Our target is the carbon storage regulator from Alphaproteobacteria, a small RNA-binding protein. The site takes in its N-terminal strand, neighbouring strands and nearby loops, where hydrophobic side chains sit among several arginines.

Here is the target: MALILGVKIGDVVDVAERWVAVLSIDTRESATLIGSGGQKITVSSDQMTQVAPDVWIGLGPDAATSRLRLVFDAPRHIPITRRHD

And here is the antibody Fv we start from: VH: EVQLLESGGGVVQPGGSLRLSCAASGFTFSSHEMNWVRQAPGRGLEWVSAISDDGDYTYYADSVKGRFTISRDNSKNTLYLQMNSLRAEDTAVYYCAKERSLYPGSDPDDLRDYWGQGTLVTVSS VL: DIVMTQSPLSLPVTPGEPASISCRSSQSSDDPDDDLSPDWYLQKPGQSPQLLIYLVSYRESGVPDRFSGSGSGTDFTLKISRVEAEDVGVYYCMQMSYDGTTFGQGTRLEIK

Here is the predicted structure of the unmutated complex.
């Protein structure tokens, strides 16, 4: 299942019992996240990055300087949600 | 060359049962979610059911929940749909479909969407 | 359930002219930044459906660049810059979410 979430710097996305947070928007085609394990994760528009078993993340279309879209490819049973706090 | 071949369709009376099969080849069947989608004659597409790659998770449209059971046998590369308590509104061509993956694949065909040719189920008295 | 509503349901087009098909969802998530990411399918006469556009705007392999997808929130569009005879068929938008998978009603594109 593929999912797109709109995010900005400081937003947190829960991926089942893990999470990723938006650290910076580096270019229109690249952003840096930080994972719940403290690792930096580079996401890009031209490739997907694995962040958990069966969970892949990339950069979606129409990225802007203050806002970007994250594309997730994951099984339907893995909840992926943007935090609202 | 990916192939998805549905079988088991036919004519059945209301309240009856049928089991559909979908034989898969040309891709790594055990690595993909599979779907059933139906199309009533002259009508649009309706998603019916999905099953995870390992078979541990199943999903159903409200219209079929409790009557239909999706399953798979990864050792036989086969997807199934057990249809019970059939109704006239279940009359349709039933398609087996493979979702594409978005991540860098082992096989280019794993990244592509494929549908079978369909099998006709007719529920009539 | 998320309902996907297509407009128009019937679309006669002269060859070489543009076409535009709208797909609107009954709801987004409770956050406007959590957009749906619908796919677009074409079912040519007598054939199974085939994927044209996935995740709003990405073209499937082998799909001509006269097809484009766009949209956000609850409002999504498929455009054909110049319709050809081979484009005849029924176009469906489809969304996939944790609530399940739903198709639009279909838009029948015909040559006039």
């Amino acid at each position: 299942m593929a999912l797109i979430l709109g995010v900005k710097i400081g937003d947190v996305v829960d991926v089942a019992e893990r999470w990723v947070a938006v650290l910076s928007i580096d270019t229109r085609e690249s952003a840096t996240l930080i994972g719940s394990g403290g690792q930096k994760i580079t996401v890009s528009s031209d490739q997907m990055t694995q962040v958990a078993p069966d969970v892949w993340i990339g950069l979606g279309p129409d990225a802007a300087t203050s806002r970007l879209r994250l594309v997730f490819d994951a099984p339907r049973h893995i909840p992926i949600t943007r935090r609202h706090d | 060359e990916v192939q998805l071949l549905e079988s088991g369709g036919g004519v059945v009376q209301p309240g009856g049962s049928l089991r559909l099969s979908c034989a898969a080849s040309g891709f790594t069947f055990s690595s993909h979610e599979m779907n059933w989608v139906r199309q009533a004659p002259g009508r649009g597409l309706e998603w019916v059911s999905a099953i995870s790659d390992d078979g541990d998770y199943t999903y159903y449209a409200d219209s079929v929940k409790g009557r239909f059971t999706i399953s798979r046998d990864n050792s036989k590369n086969t997807l199934y749909l057990q249809m019970n308590s059939l109704r006239a509104e279940d009359t349709a061509v039933y398609y087996c479909a493979k979702e594409r993956s978005l991540y860098p694949g082992s096989d280019p065909d794993d990244l592509r969407d494929y549908w079978g040719q369909g099998t006709l189920v007719t529920v009539s008295s | 359930d998320i309902v996907m509503t297509q407009s128009p349901l019937s679309l006669p087009v002269t060859p070489g002219e543009p076409a535009s098909i709208s797909c609107r969802s009954s709801q987004s998530s409770d956050d406007p930044d959590d957009d749906l990411s619908p796919d677009w399918y074409l079912q040519k006469p007598g054939q199974s459906p085939q994927l044209l556009i996935y995740l709003v705007s990405y073209r499937e392999s082998g799909v001509p660049d006269r097809f484009s997808g766009s949209g956000s929130g609850t409002d999504f569009t498929l455009k054909i810059s110049r319709v050809e005879a081979e484009d005849v068929g029924v176009y469906y938008c489809m969304q996939m979410s944790y609530d399940g998978t739903t198709f639009g009603q279909g838009t029948r594109l015909e040559i006039k």

Every structure and outcome here is a prediction, with no measured affinity behind it. Binder residues carry HC or LC, for heavy or light chain, and unprefixed residues are the target's; numbering is sequential along each chain.

At the outset, HC Glu33 forms a salt bridge with Arg76, CDR-H3 lies against Met48, Trp56 and Asp73, and aspartates in CDR-L1 face Arg67, Arg69 and Arg82.

In round one, two changes are made, HC L102Y and LC T101Y, and predicted binding declines. HC Tyr102 keeps the leucine's contacts with Ala2, Met48 and Asp73. LC Tyr101 adds packing against Arg76, but HC Asn35 loses its hydrogen bond to that arginine, perhaps through crowding. The starting design remains the parent sequence, the one we build on.

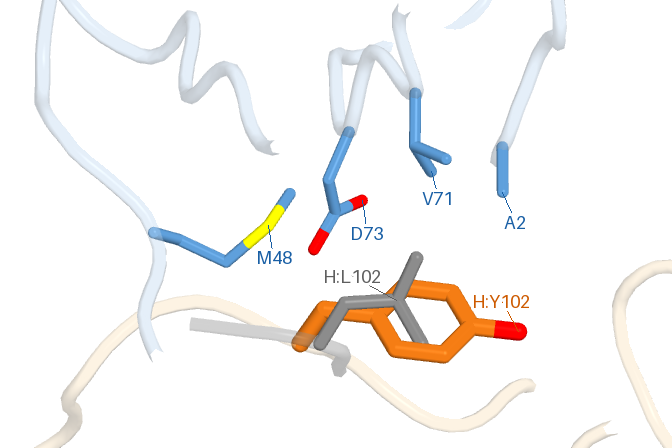
HC L102Y is shown with the old side chain gray, the new one orange, and target residues Ala2, Met48, Val71 and Asp73 blue. Dashes in these pictures mark polar contacts in a single prediction; the text counts only contacts that most of the models share.

As for HC S101V with LC Y58E, the binder is predicted to bind better. HC residue 101 only grazes Asp73 either way, and LC Glu58 gives up the tyrosine's faint contact with Leu59, Gly60 and Pro61. HC Ala50 now rests against Arg76, but the contacts hardly explain the gain. Both changes enter the parent sequence.

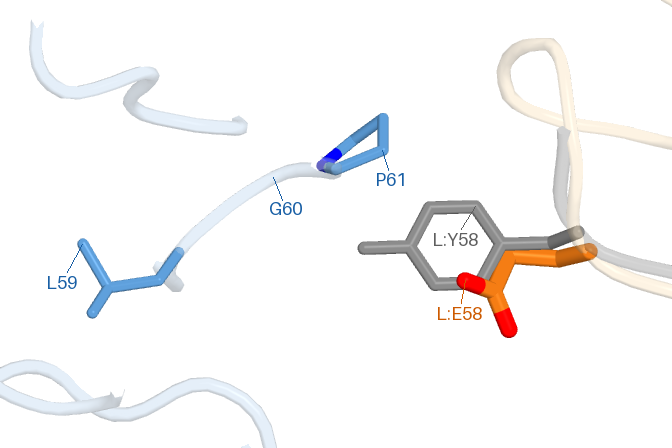
LC Y58E is shown with Leu59, Gly60 and Pro61.

In round three, HC A50N and LC Y98W reduce predicted binding. HC Asn50 gains a hydrogen bond to Arg76 while HC Asn35 loses its own. LC Trp98 lies against Met1, Leu3 and Arg76 but drops the tyrosine's hydrogen bonds to the Ile78 and Ile80 backbone, plausibly for want of a hydroxyl.

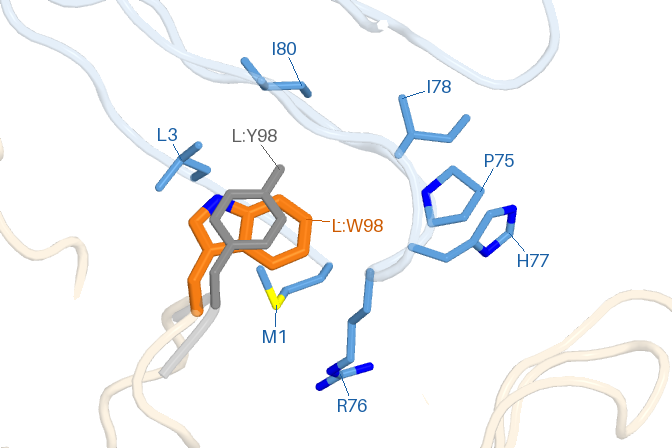
LC Y98W is shown with Met1, Leu3, Arg76, Ile78 and Ile80.

Next come LC D33N and LC S97I, and the computed outcome is a steep decline. Neutralizing LC Asp33 trades a salt bridge with Arg67 for packing on Arg82. The CDR-L3 backbone gains hydrogen bonds to Arg76, but HC Glu33, HC Asn35 and HC Ala50 lose contacts there. Either disturbance could be responsible.

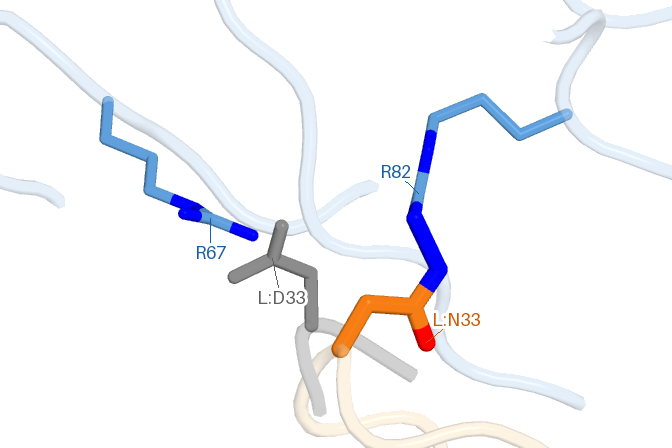
LC D33N is shown with Arg67 and Arg82.

With LC L55H and LC Y98H, the modelled binder ends up binding far worse. LC Leu55 covers hydrophobic Ile4 and Val71, whereas the more polar histidine meets Ala2 instead. LC His98 bonds to the backbone of Arg76, letting go of Ile78, Pro79 and Ile80.

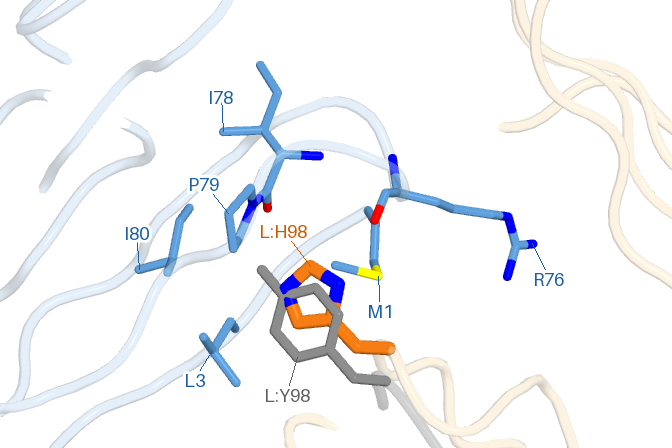
LC Y98H is shown with Met1, Arg76, Ile78, Pro79 and Ile80.

In round six, HC Y59Q and LC Y98V sharply reduce expected binding. In the parent sequence, HC Tyr59 leans on Arg76 and bonds to the His77 backbone, while LC Tyr98 holds the stretch just beyond. The variant cannot be placed reliably, so we can only infer that losing both rings undermines this grip.

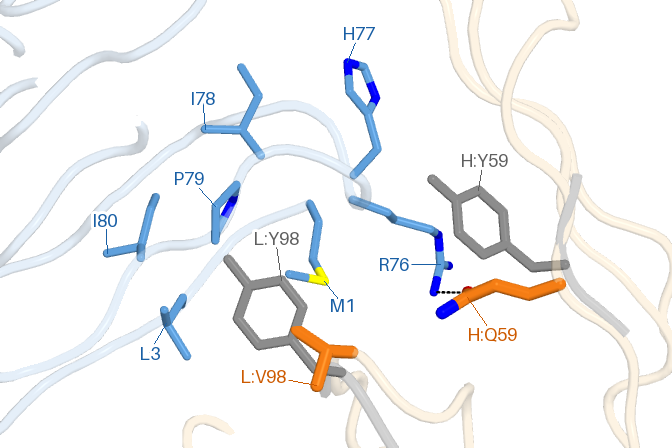
LC Y98V and HC Y59Q are shown with Met1, Arg76, His77 and Pro79.

The changes in round seven are HC E99L and LC T101Y, and the prediction is a large decline. Beforehand, HC Glu99 sits at the fringe of Met1 and Arg76, and LC Thr101 hydrogen-bonds to Arg76. Less negative charge and more bulk may suit that arginine poorly, but the new arrangement is too uncertain to tell.

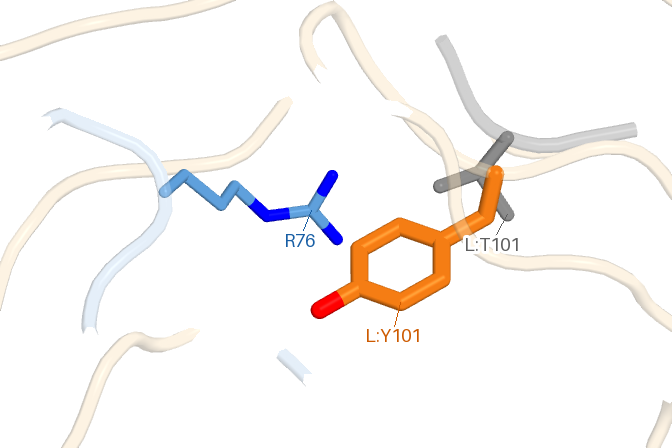
LC T101Y is shown near Arg76, with the variant laid onto the earlier design's pose.

As for LC D33P with LC Y98H, modelled binding comes out worse. Proline has no charge to offer Arg67 and only brushes Arg82. The histidine keeps Met1 but again exchanges the bonds to Ile78 and Ile80 for the Arg76 backbone.

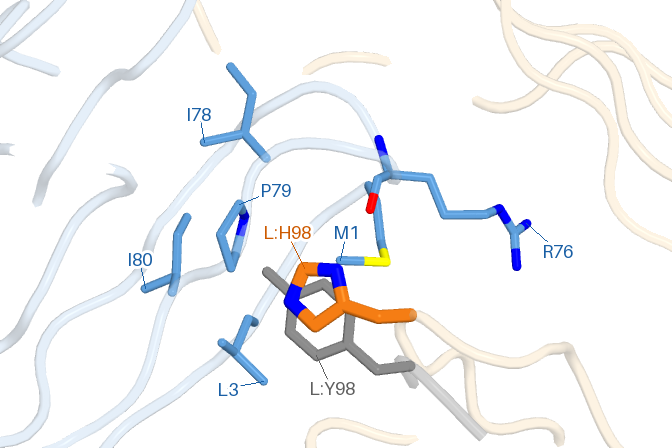
LC Y98H is shown with Met1, Arg76, Ile78 and Ile80.

In round nine, HC S52H and LC D35I weaken predicted binding. HC His52 reaches Pro75, where the serine only skims His77. LC Ile35 pairs backbone to backbone with Ile4 but gives up the salt bridge to Arg69, and the heavy chain loses some hold on Arg76. The new contacts apparently do not cover those losses.

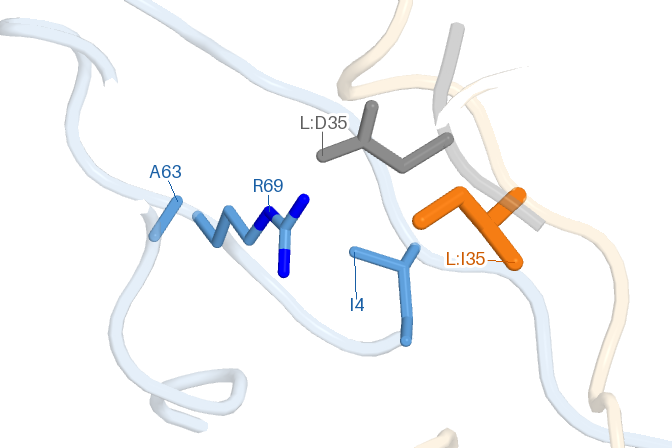
LC D35I is shown with Ile4, Ala63 and Arg69.

Round ten brings HC Y103R and LC S37N, and the computed outcome is an improvement. HC Arg103 lies against Trp56 and Asp73 as the tyrosine does, but adds a salt bridge and a backbone hydrogen bond to Asp73. LC Asn37 preserves the serine's contacts with Ala2 and Ile4. The new charge pair is the likelier cause, though it is not tested alone. Both changes join the parent sequence.

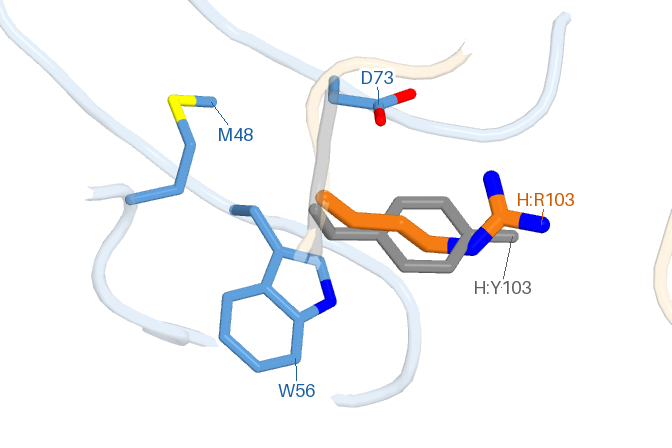
HC Y103R is shown with Met48, Trp56 and Asp73.

With HC N35Y and LC D35N, the binder is expected to bind worse. HC Tyr35 still hydrogen-bonds to Arg76, but HC Glu33 loses its salt bridge there. Neutral LC Asn35 loses the bridge to Arg69 and most of its contact with Ile4, so charge pairing suffers on both chains.

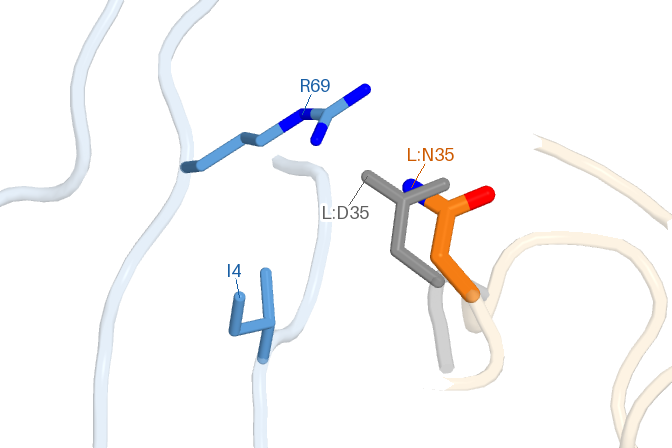
LC D35N is shown with Ile4 and Arg69.

In round twelve, HC P104V and LC D34T greatly reduce predicted binding. HC Pro104 rests on Trp56, while the valine meets Gln47, and neighbouring HC Arg103 stops packing against Asp73. LC Thr34 forfeits the aspartate's salt bridge with Arg82. The proline's rigidity may help hold CDR-H3 in position.

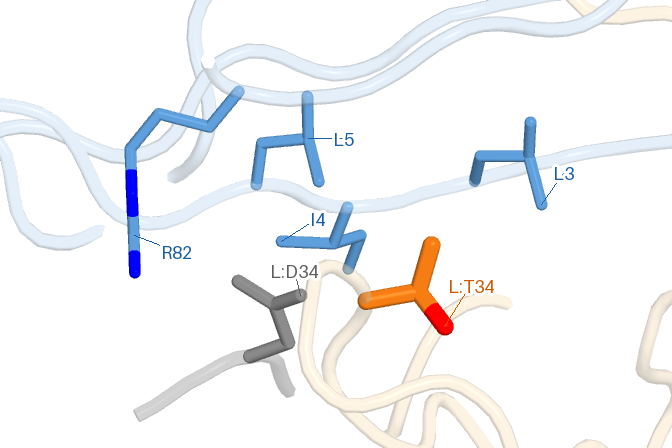
LC D34T is shown with Leu3, Ile4, Leu5 and Arg82.

Then LC D34A and LC Y98W are introduced, and computed binding declines. The bridge from LC Asp34 to Arg82 goes again, and tryptophan retains only Met1 among the tyrosine's partners. A new backbone bond between LC Asp35 and Ile4 seems insufficient compensation.

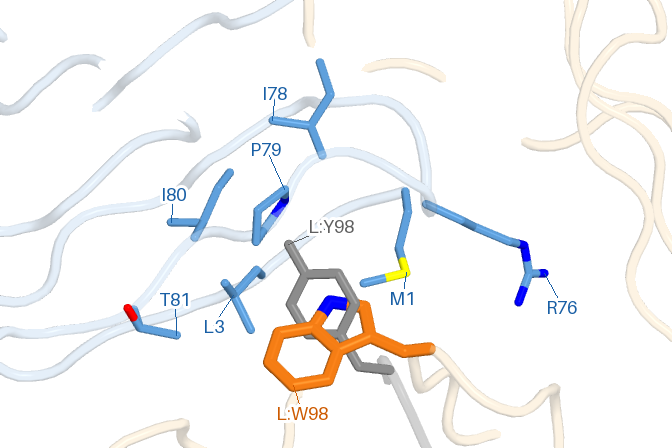
LC Y98W is shown with Met1, Ile78, Pro79 and Ile80.

As for HC Y57K with HC P104S, predicted binding ends up far worse. Lysine keeps the tyrosine's contact with His77, but serine lets go of Trp56. HC Arg103 again loses its packing on Asp73, consistent with the proline supporting its neighbour.

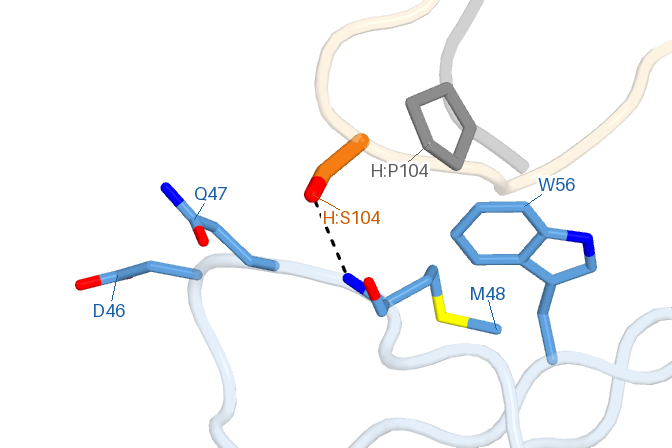
HC P104S is shown with Asp46, Gln47, Met48 and Trp56.

In round fifteen, LC M96Q and LC Y98H leave modelled binding about the same. Glutamine keeps the methionine's contact with Met1 but not Arg76, and histidine again releases Ile78 through Ile80. Possibly offsetting this, LC Asp33 gains a salt bridge with Arg82 and the LC Ser97 backbone bonds to Arg76. The parent sequence stays as it is.

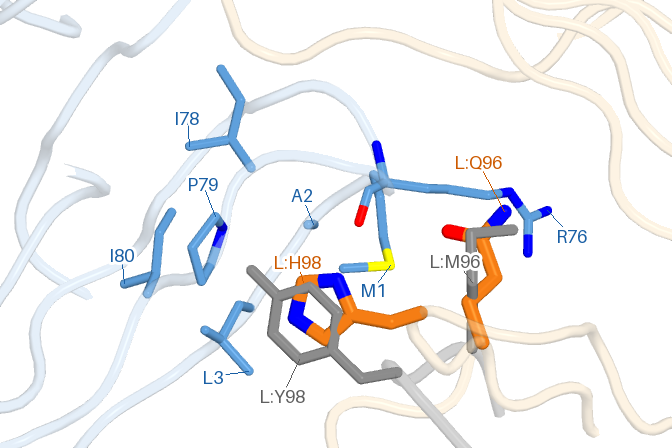
LC Y98H and LC M96Q are shown with Met1, Ala2, Arg76 and Pro79.

The next changes are HC Y57V and LC D31E, and predicted binding falls steeply. The small valine scarcely reaches His77, on which the tyrosine rests. LC Glu31 touches Arg82 and His84 but loses the aspartate's salt bridge with Arg82, suggesting that length matters alongside charge. HC Arg103 also loses packing on Asp73.

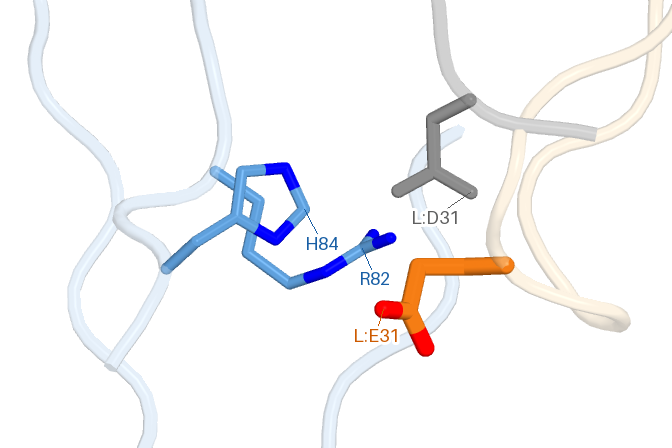
LC D31E is shown with Arg82 and His84, with the old binder laid onto the new pose.

With LC M96Q and LC T101N, the binder is computed to bind better. LC Gln96 stays on Met1 and hydrogen-bonds to the Ala2 backbone, a job suited to an amide. LC Asn101 keeps the threonine's bond to Arg76, now joined by the backbones of LC Ser97 and LC Gly100, and LC Asp33 pairs with Arg82. These gains seem to outweigh bonds lost from HC Asn35 to Arg76 and from LC Tyr98 to Ile78. Both changes are carried forward.

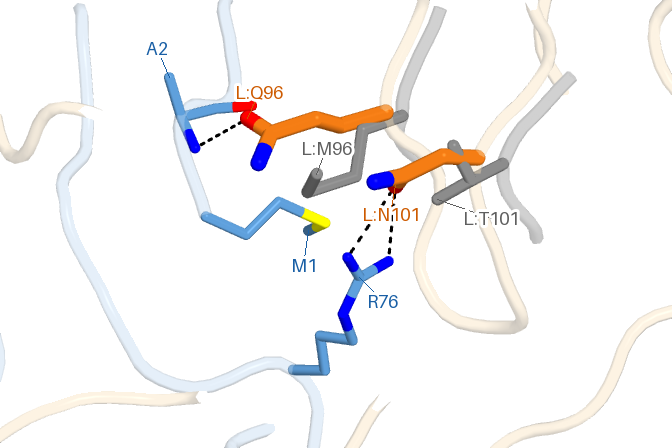
LC M96Q and LC T101N are shown with Met1, Ala2 and Arg76.

In round eighteen, HC E99L and LC Y98H reduce expected binding. Leucine loses the glutamate's marginal contact with Arg76. LC Tyr98 now only grazes Met1 and Arg76, and histidine engages both more closely, yet LC Gln96 loses its bond to Ala2 and HC Leu102 leaves Met48. The cost may therefore be indirect, and neither change is kept.

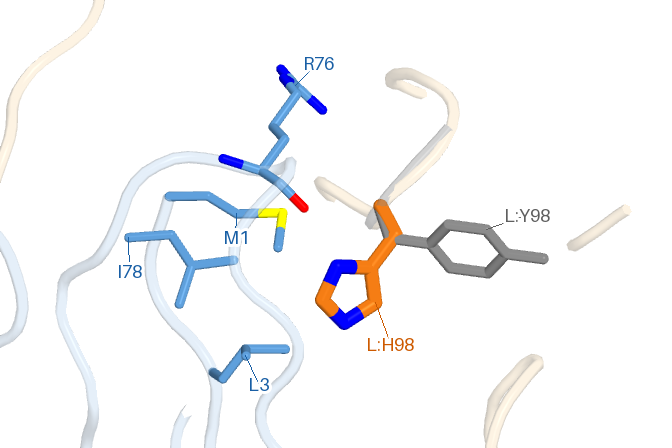
LC Y98H is shown with Met1, Leu3, Arg76 and Ile78.

The best design overall comes from round seventeen and is predicted to bind far better than the start, with a confidently modelled interface. It carries HC S101V and Y103R, and LC S37N, Y58E, M96Q and T101N.

Here is its sequence: VH: EVQLLESGGGVVQPGGSLRLSCAASGFTFSSHEMNWVRQAPGRGLEWVSAISDDGDYTYYADSVKGRFTISRDNSKNTLYLQMNSLRAEDTAVYYCAKERVLRPGSDPDDLRDYWGQGTLVTVSS VL: DIVMTQSPLSLPVTPGEPASISCRSSQSSDDPDDDLNPDWYLQKPGQSPQLLIYLVSERESGVPDRFSGSGSGTDFTLKISRVEAEDVGVYYCMQQSYDGNTFGQGTRLEIK

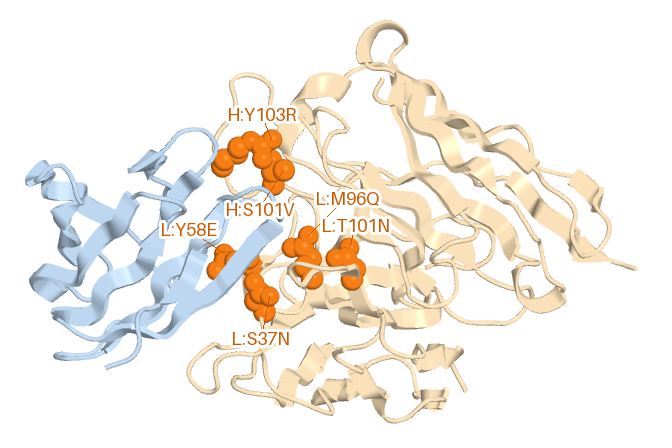
The whole final complex is shown with the target pale blue, the binder pale orange, and side chains that differ from the start as orange spheres.

So what does this target want? Changes come in pairs here, so individual preferences are inferences. The predictions favor surrounding Arg76 with an acid at HC 33, a tyrosine at HC 59, a small polar side chain at LC 101 and hydrogen bonds from the CDR-L3 backbone, with HC Tyr57 against His77 next door.

They also favor matched charges: aspartates at LC 31, 33, 34 and 35 near Arg69 and Arg82, and HC Arg103 against Asp73, flanked by HC Leu102 on Met48 and HC Pro104 on Trp56. Along the N-terminal strand, they favor amides at LC 37 and 96 for the Ala2 backbone, and hydrophobic LC Leu55 over Ile4 and Val71.

They argue against neutralizing the CDR-L1 aspartates, replacing HC Pro104 or crowding Arg76 with extra aromatic rings. And although LC Tyr98 ends up only lightly engaged, no variant that replaces it improves predicted binding.